# Side-chain changes in a helical minibinder against a thioesterase superfamily protein

The site on this thioesterase superfamily protein poses a mixed chemical problem. Aliphatic and aromatic side chains from its strands and a helix lie close to arginines, lysines and acidic residues, so a binder has to cover nonpolar surface while accommodating charges of both signs. All structures and binding effects described here come from computation, and none has been measured.

Target sequence: MTEFDALIGLRHSEQLVVEHKDTAAVYGSGALEVFATPAMIALMEKTCLMGVCDKIGEGNTTVGIAVNIKHLKASPVGSTIRCEAELVEVDRRRLVFEVKCFEDTTLVGEGIHERFVVESEKFMSKFK

Starting binder, 63 residues: QEDPDDVFIDRFVRFQMLVARRRAAGSDDRSEERRLLEEALRYFRANGADSLADLFLRIFEAN

Predicted starting complex, target first:
Amino acid sequence: MTEFDALIGLRHSEQLVVEHKDTAAVYGSGALEVFATPAMIALMEKTCLMGVCDKIGEGNTTVGIAVNIKHLKASPVGSTIRCEAELVEVDRRRLVFEVKCFEDTTLVGEGIHERFVVESEKFMSKFK
Amino acid sequence: QEDPDDVFIDRFVRFQMLVARRRAAGSDDRSEERRLLEEALRYFRANGADSLADLFLRIFEAN
């Protein structure tokens, strides 16, 4: 049990407007000019990161460990995609988020994202 | 005595480096990754960190 248990229930939201750079055709993950699954995952990660970054102590951040999501609906360029994240489980430094992406009120993606709290300098030292 | 969470992060970083090398080489050989997995599972299970062992296995299977 850590001080992070108190964060269970924390919610945060981020959004983007789908641009050509965010499409599967540009990412190389598909042939069509629709919102790319890897771009949706990036938005989900950003939402989780930003939701806790100022609540886990100075010198700490989170790193993405696991992503298990479904991309439920294609969205064209110009769509506004809103991601909502909720911290639903804490196991010491492991944080489990429920993530959902919406176009207006329509669910277009959802799943679970796990992140680990790390000390930034210590983590980066592993790449020397 | 080393914190299992710190060990998890160290093993995770090493695992991701191995995955990246295998993919860059276009290889199907997962033997180094499997050896790292087995070492990690032994460590976590021996240290009462079954949840970290389960997580590491899920990460391995997803890559």

In the starting model, binder helix 1 lays Phe8, Ile9, Phe12, Val13 and Met17 across target Ile65, Phe116, Val118, Phe123 and Phe127. Nearby binder aspartates pair with target Arg92, Arg93, Lys122 and Lys126, while helix 3 meets target Ile65, Asp91, Arg94 and Glu114. Each trial alters the working design, meaning the best binder so far.

1. D5F+F12A makes predicted affinity fall sharply. Binder Asp5 normally forms a salt bridge with target Arg92 and rests against Arg93 and Phe116, while binder Phe12 covers target Ile65. The variant has no reliably modelled binding mode. Losing the charge or the ring at position 12, or adding bulk at position 5, could each be responsible.

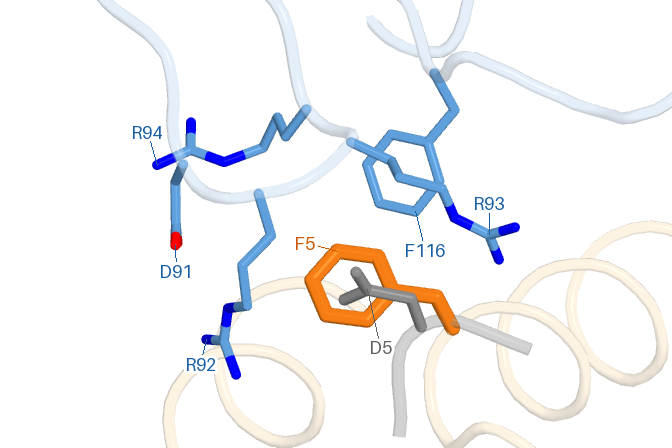
D5F beside target Arg92, Arg93 and Phe116, with the old side chain gray, the new one orange and target residues blue. Throughout, dashed lines are the polar contacts of just the one model drawn; some don't hold up in repeat predictions, and the text doesn't count them.

2. F12Y is expected to reduce affinity. The new tyrosine in helix 1 still touches target Ile65, but binder Ile59 no longer does, and an added salt bridge from binder Asp5 to target Arg93 does not compensate. The hydroxyl may be awkward to accommodate where the two helices meet over a nonpolar side chain.

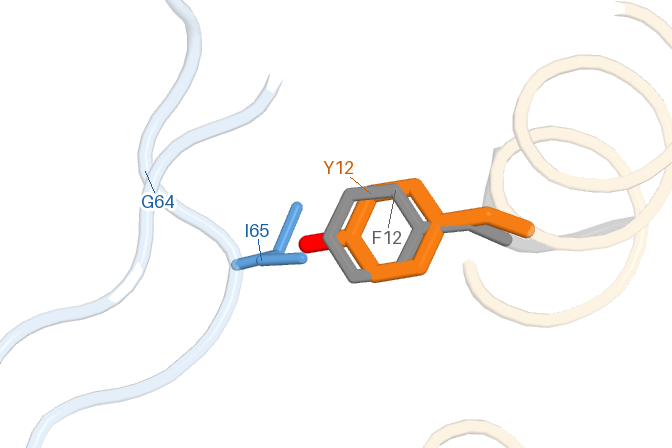
F12Y with target Gly64 and Ile65.

3. With V13E, predicted affinity falls steeply. Binder Val13 sits against Phe123, Lys126 and Phe127 on the target helix, and the glutamate variant cannot be placed with confidence. The cost of stripping water from a carboxylate beside aromatic rings probably outweighs any attraction to the lysine.

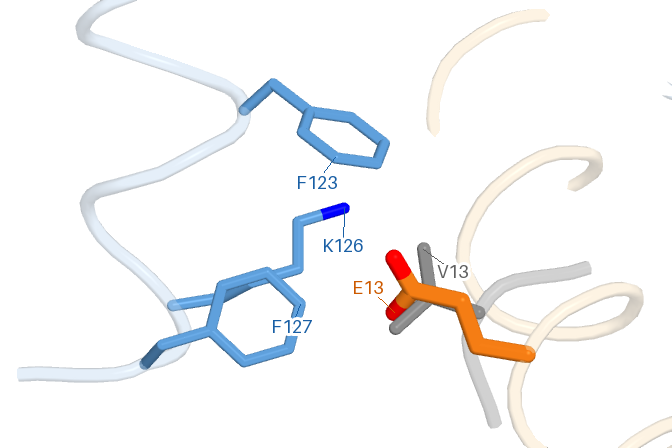
V13E with target Phe123, Lys126 and Phe127.

4. D5E+V13Q is expected to reduce affinity. Binder Glu5 keeps the aspartate's contacts and adds a salt bridge to target Arg93 and a hydrogen bond to its backbone. Binder Gln13 hydrogen-bonds to the backbone of target Phe123 but gives up Phe127. Elsewhere, binder Ile9 and Ser51 lose target Lys126 and Asp91, respectively. The new polar bonds may not repay the lost nonpolar contact, although the two changes cannot be separated.

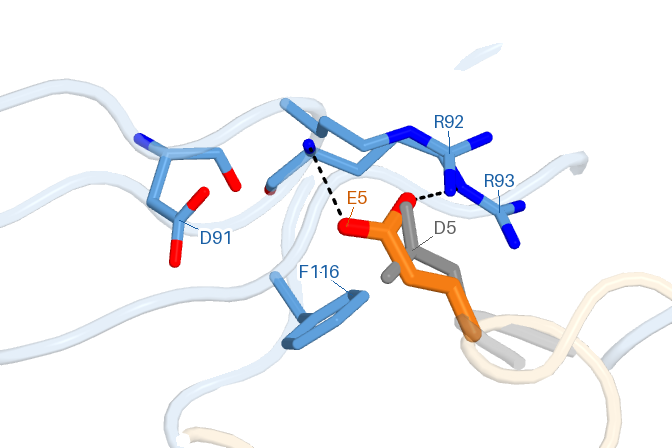
D5E near target Arg92, Arg93 and Phe116.

5. S51W brings a large fall in predicted affinity. Binder Ser51, in helix 3, hydrogen-bonds to target Asp91, and tryptophan in its place leaves no dependable model of the complex. A broad, rigid ring seems a poor match for this charged edge of the site.

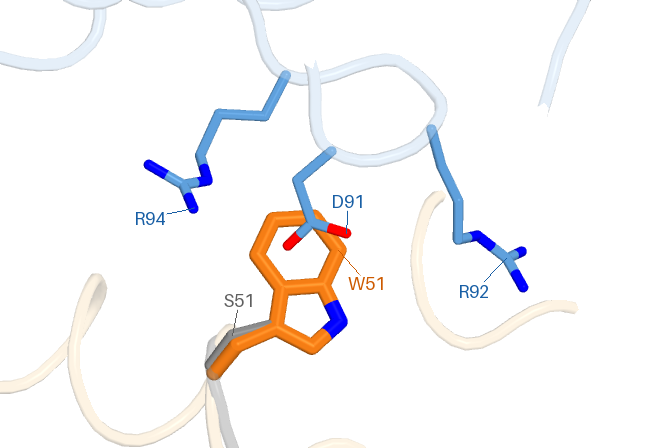
S51W laid onto the earlier design's pose, near target Asp91, Arg92 and Arg94.

6. For D6P+L55I, predicted affinity falls markedly. Binder Asp6 pairs with target Arg93 and Lys122, and binder Leu55 lies against target Ile65 and Arg94; where their replacements sit is uncertain. Proline removes the charge and may distort helix 1, while β-branched isoleucine changes the shape that helix 3 presents. Either could contribute.

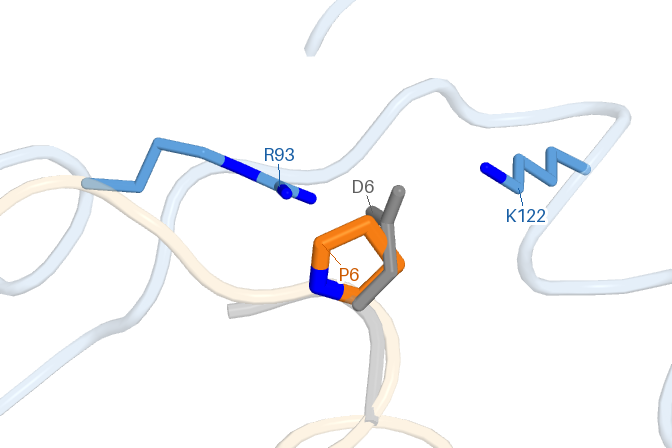
D6P superimposed on the earlier design's pose, with target Arg93 and Lys122.

7. S51Y is expected to reduce affinity greatly. Tyrosine retains a hydroxyl, but holds it much farther from the backbone than the serine that bonds to target Asp91, and no convincing complex emerges. Together with the tryptophan result, this suggests that aromatic rings do not suit binder position 51.

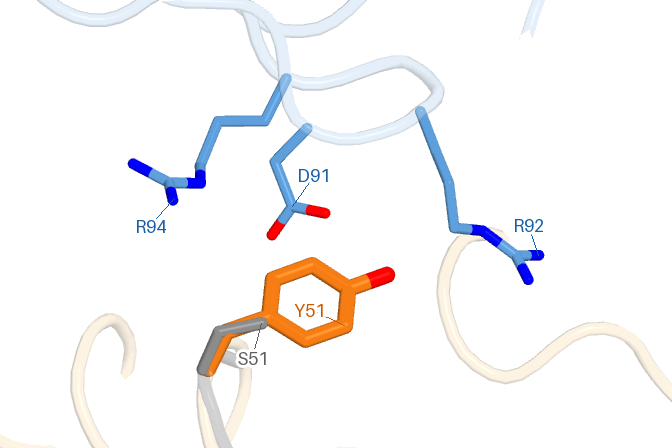
S51Y placed on the earlier design's pose, beside target Asp91, Arg92 and Arg94.

8. With D10P, predicted affinity falls a long way. The change removes the carboxylate that pairs with target Lys126, and the binder's placement becomes unreliable. Proline also lacks the amide hydrogen needed within a helix, so it may disturb binder Ile9 and Val13 as well. The loss cannot be assigned to charge alone.

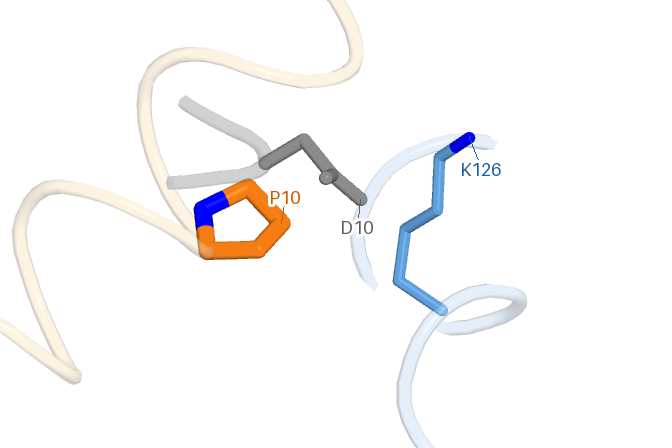
D10P with target Lys126.

9. L55A makes predicted affinity rise, and this variant replaces the starting binder as the working design. Binder Ala55 still touches target Arg94 but no longer reaches Ile65, and binder Leu52 loses target Phe116. These losses do not explain the gain. One possibility is that a small, helix-favoring residue lets helix 3 settle with less strain.

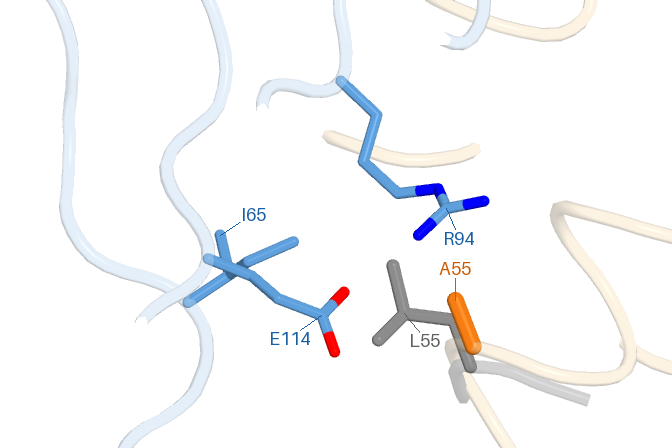
L55A among target Ile65, Arg94 and Glu114.

10. D5S+S51R is expected to enhance affinity, and both changes are carried forward. Where serine offered a hydrogen bond to target Asp91, binder Arg51 forms salt bridges with Glu89 and Asp91, despite the nearby positive charge of target Arg94. Backbone hydrogen bonds also appear from binder Gly48 to target Arg92 and from binder Leu52 to target Asp91. Binder Ser5 stays against target Arg93 and Phe116, but positions 3 and 5 lose their salt bridges to target Arg92. A flexible cation reaching the acidic patch is a plausible source of the gain, though this trial does not isolate it.

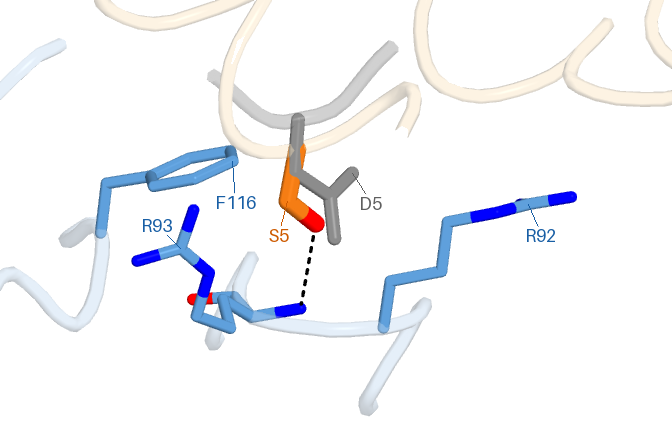
D5S with target Arg92, Arg93 and Phe116.

11. D6W causes a steep fall in predicted affinity. The tryptophan lies along target Lys122 and Lys126, but the aspartate's salt bridges to Arg93 and Lys122 are gone, and binder Val13 loses touch with target Lys126. Aromatic contact is apparently a poor substitute for negative charge among these basic residues.

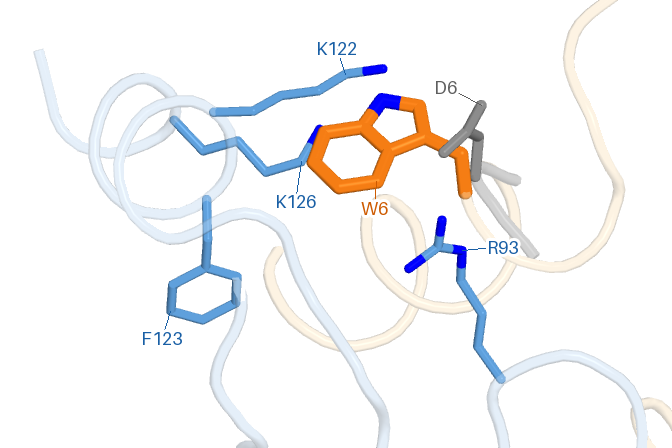
D6W near target Arg93, Lys122, Phe123 and Lys126.

12. V13M+A55W is expected to reduce affinity severely. In the working design, Val13 fits against the target helix and Ala55 against target Arg94. With both enlarged, no trustworthy arrangement is found. Crowding by tryptophan would agree with the earlier benefit of shrinking position 55, but methionine may share the blame.

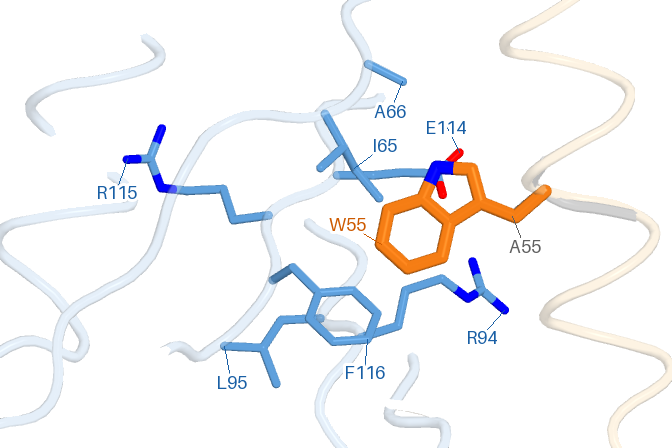
A55W laid onto the earlier design's pose, with target Ile65, Arg94, Glu114 and Phe116.

13. L36V leaves predicted affinity essentially unchanged and is not kept. Neither side chain at this helix 2 position makes lasting contact with the target. Binder Met17 loses target Phe127, and binder Leu52 loses its backbone hydrogen bond to target Asp91, which suggests that neither interaction is essential.

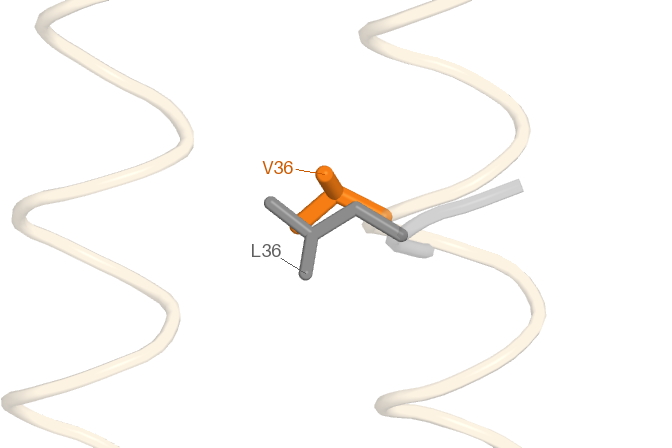
L36V, with no target residue near enough to be drawn.

14. With P4I+F8V, predicted affinity falls heavily. Binder Pro4 only grazes target Arg92, whereas binder Phe8 spans target Ile65 and Phe116. The variant's contacts cannot be assigned reliably. Valine is probably too short to do the ring's job, although replacing proline at the start of helix 1 may also matter.

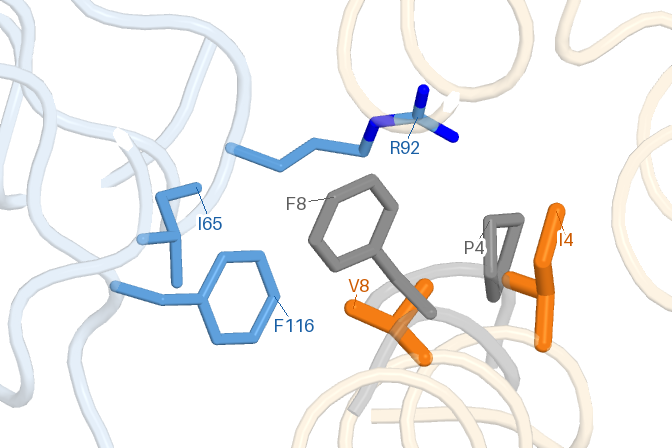
P4I+F8V with target Ile65, Arg92 and Phe116.

15. After S5D, predicted affinity stays about level, so the working design keeps serine. Salt bridges from binder Asp3 and Asp5 to target Arg92 return, while the backbone hydrogen bonds of binder Gly48 and Leu52 disappear, as does the contact of Val13 with target Lys126. Because this reversal makes so little difference, S51R appears to account for most of the gain in trial 10.

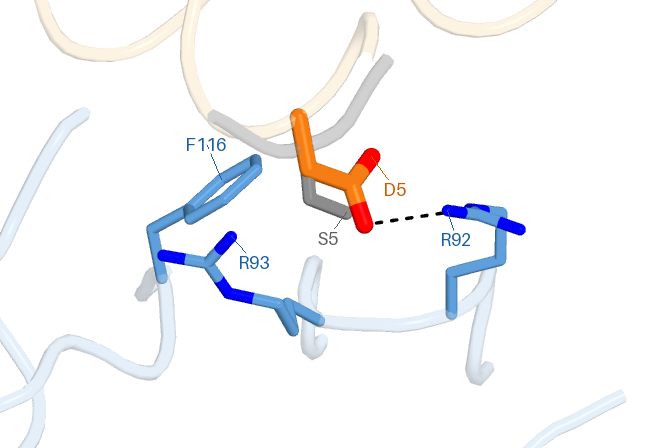
S5D beside target Arg92, Arg93 and Phe116.

16. R11K+F44L is expected to enhance affinity, and both changes join the working design. Neither position 11 in helix 1 nor position 44 in helix 2 engages the target consistently, before or after. Binder Ser5 gains a backbone hydrogen bond to target Arg93, binder Arg51 is no longer close to target Arg94, and binder Ile9 and Val13 lose target Lys126. The helices may shift in a way that eases charge repulsion, but the contacts establish no mechanism, and neither change can be credited alone.

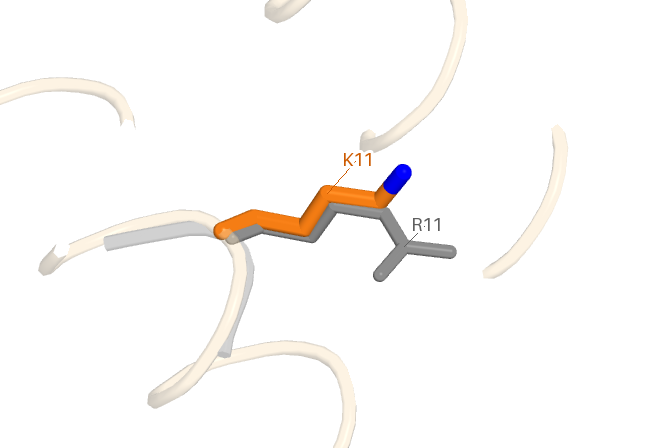
R11K, with no target residue within drawing range.

17. S5W+R51W produces a large fall in predicted affinity. Binder Ser5 is tucked against target Arg93 and Phe116, and binder Arg51 pairs with target Glu89 and Asp91. With tryptophan at both positions, the model settles on no clear complex. Losing those salt bridges is a likely cause, and bulk at position 5 may add to it.

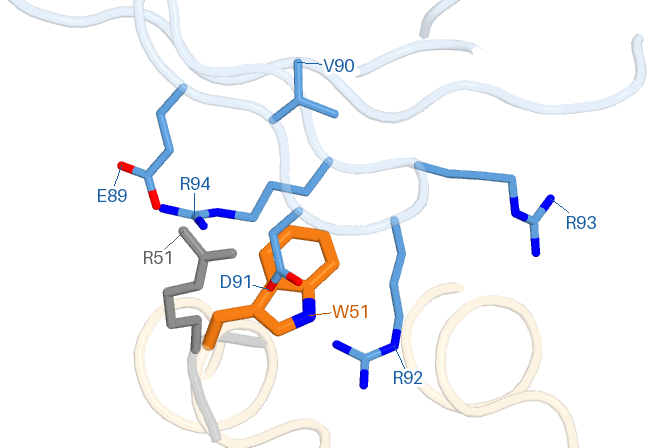
R51W superimposed on the earlier design's pose, near target Glu89, Asp91, Arg92 and Arg94.

18. R51Y is expected to reduce affinity sharply. Tyrosine cannot reproduce the ion pairs with target Glu89 and Asp91, and the bound position is again uncertain. Since small serine and long arginine are both accommodated here, the difficulty seems to lie in the ring's rigidity and nonpolar character more than in side-chain length.

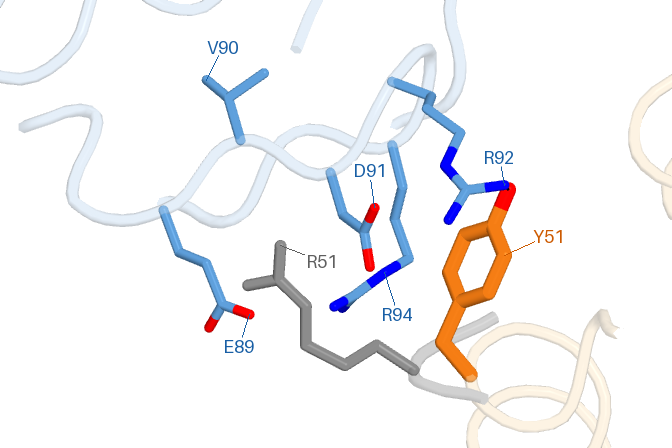
R51Y with target Glu89, Asp91, Arg92 and Arg94.

19. For F8I+L52D, predicted affinity falls steeply. Binder Phe8 covers target Ile65 and Phe116, while binder Leu52 leans on target Asp91 and Arg94 and has a backbone hydrogen bond to Asp91. The variant yields no credible binding geometry. Isoleucine may cover the patch less well, and the new aspartate may repel target Asp91, but their separate effects are unknown.

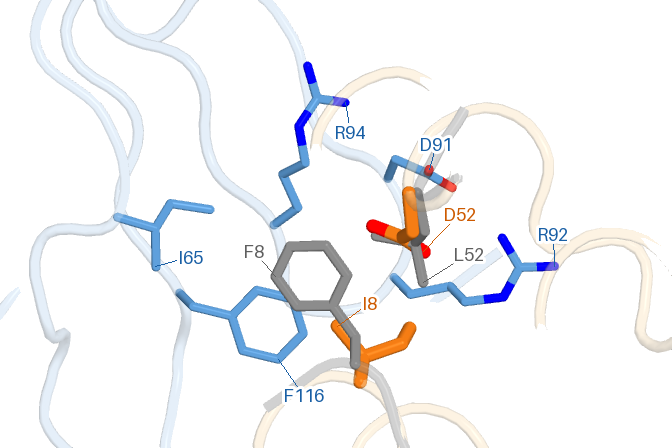
F8I+L52D placed on the earlier design's pose, with target Ile65, Asp91, Arg94 and Phe116.

The best design overall comes from trial 16 and carries D5S+R11K+F44L+S51R+L55A. Its predicted affinity is far higher than that of the starting binder, and its interface is modelled with confidence.

Final sequence: QEDPSDVFIDKFVRFQMLVARRRAAGSDDRSEERRLLEEALRYLRANGADRLADAFLRIFEAN

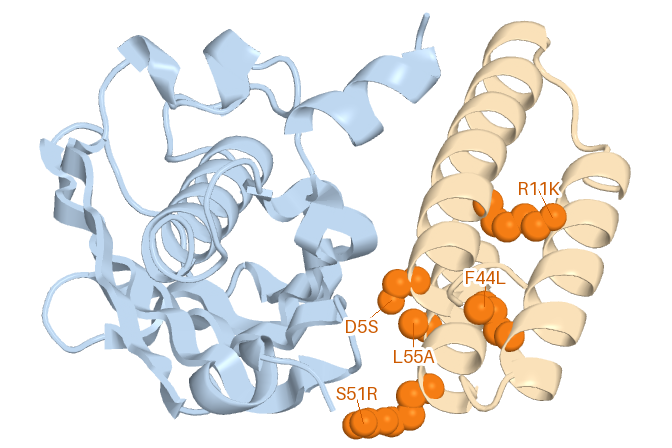
The whole final complex, with the target pale blue, the binder pale orange and side chains that differ from the start shown as orange spheres.

For this target, the predictions favor a nonpolar face on binder helix 1. That means phenylalanines at positions 8 and 12 over the patch formed by target Ile65 and Phe116, and a compact valine at 13 against target Phe123 and Phe127. Binder Ile9 and, on helix 3, Ile59 extend the nonpolar surface, though neither is varied here, and Phe8 is changed only alongside other residues. Next to this face, the models favor aspartate at 6 for target Arg93 and Lys122, and probably at 10 for target Lys126. Binder position 5 does about equally well with serine or aspartate.

On helix 3, the predictions favor arginine at 51 to reach target Glu89 and Asp91, and a small alanine at 55 beside target Arg94, with binder Leu52 retained. They argue against aromatic rings at 51, tryptophan at 6, tyrosine at 12, a carboxylate at 13 and new prolines within helix 1. Less certainly, because the evidence comes from paired changes, they also disfavor large rings at 5 or 55, smaller branched residues at 8 and an acid at 52.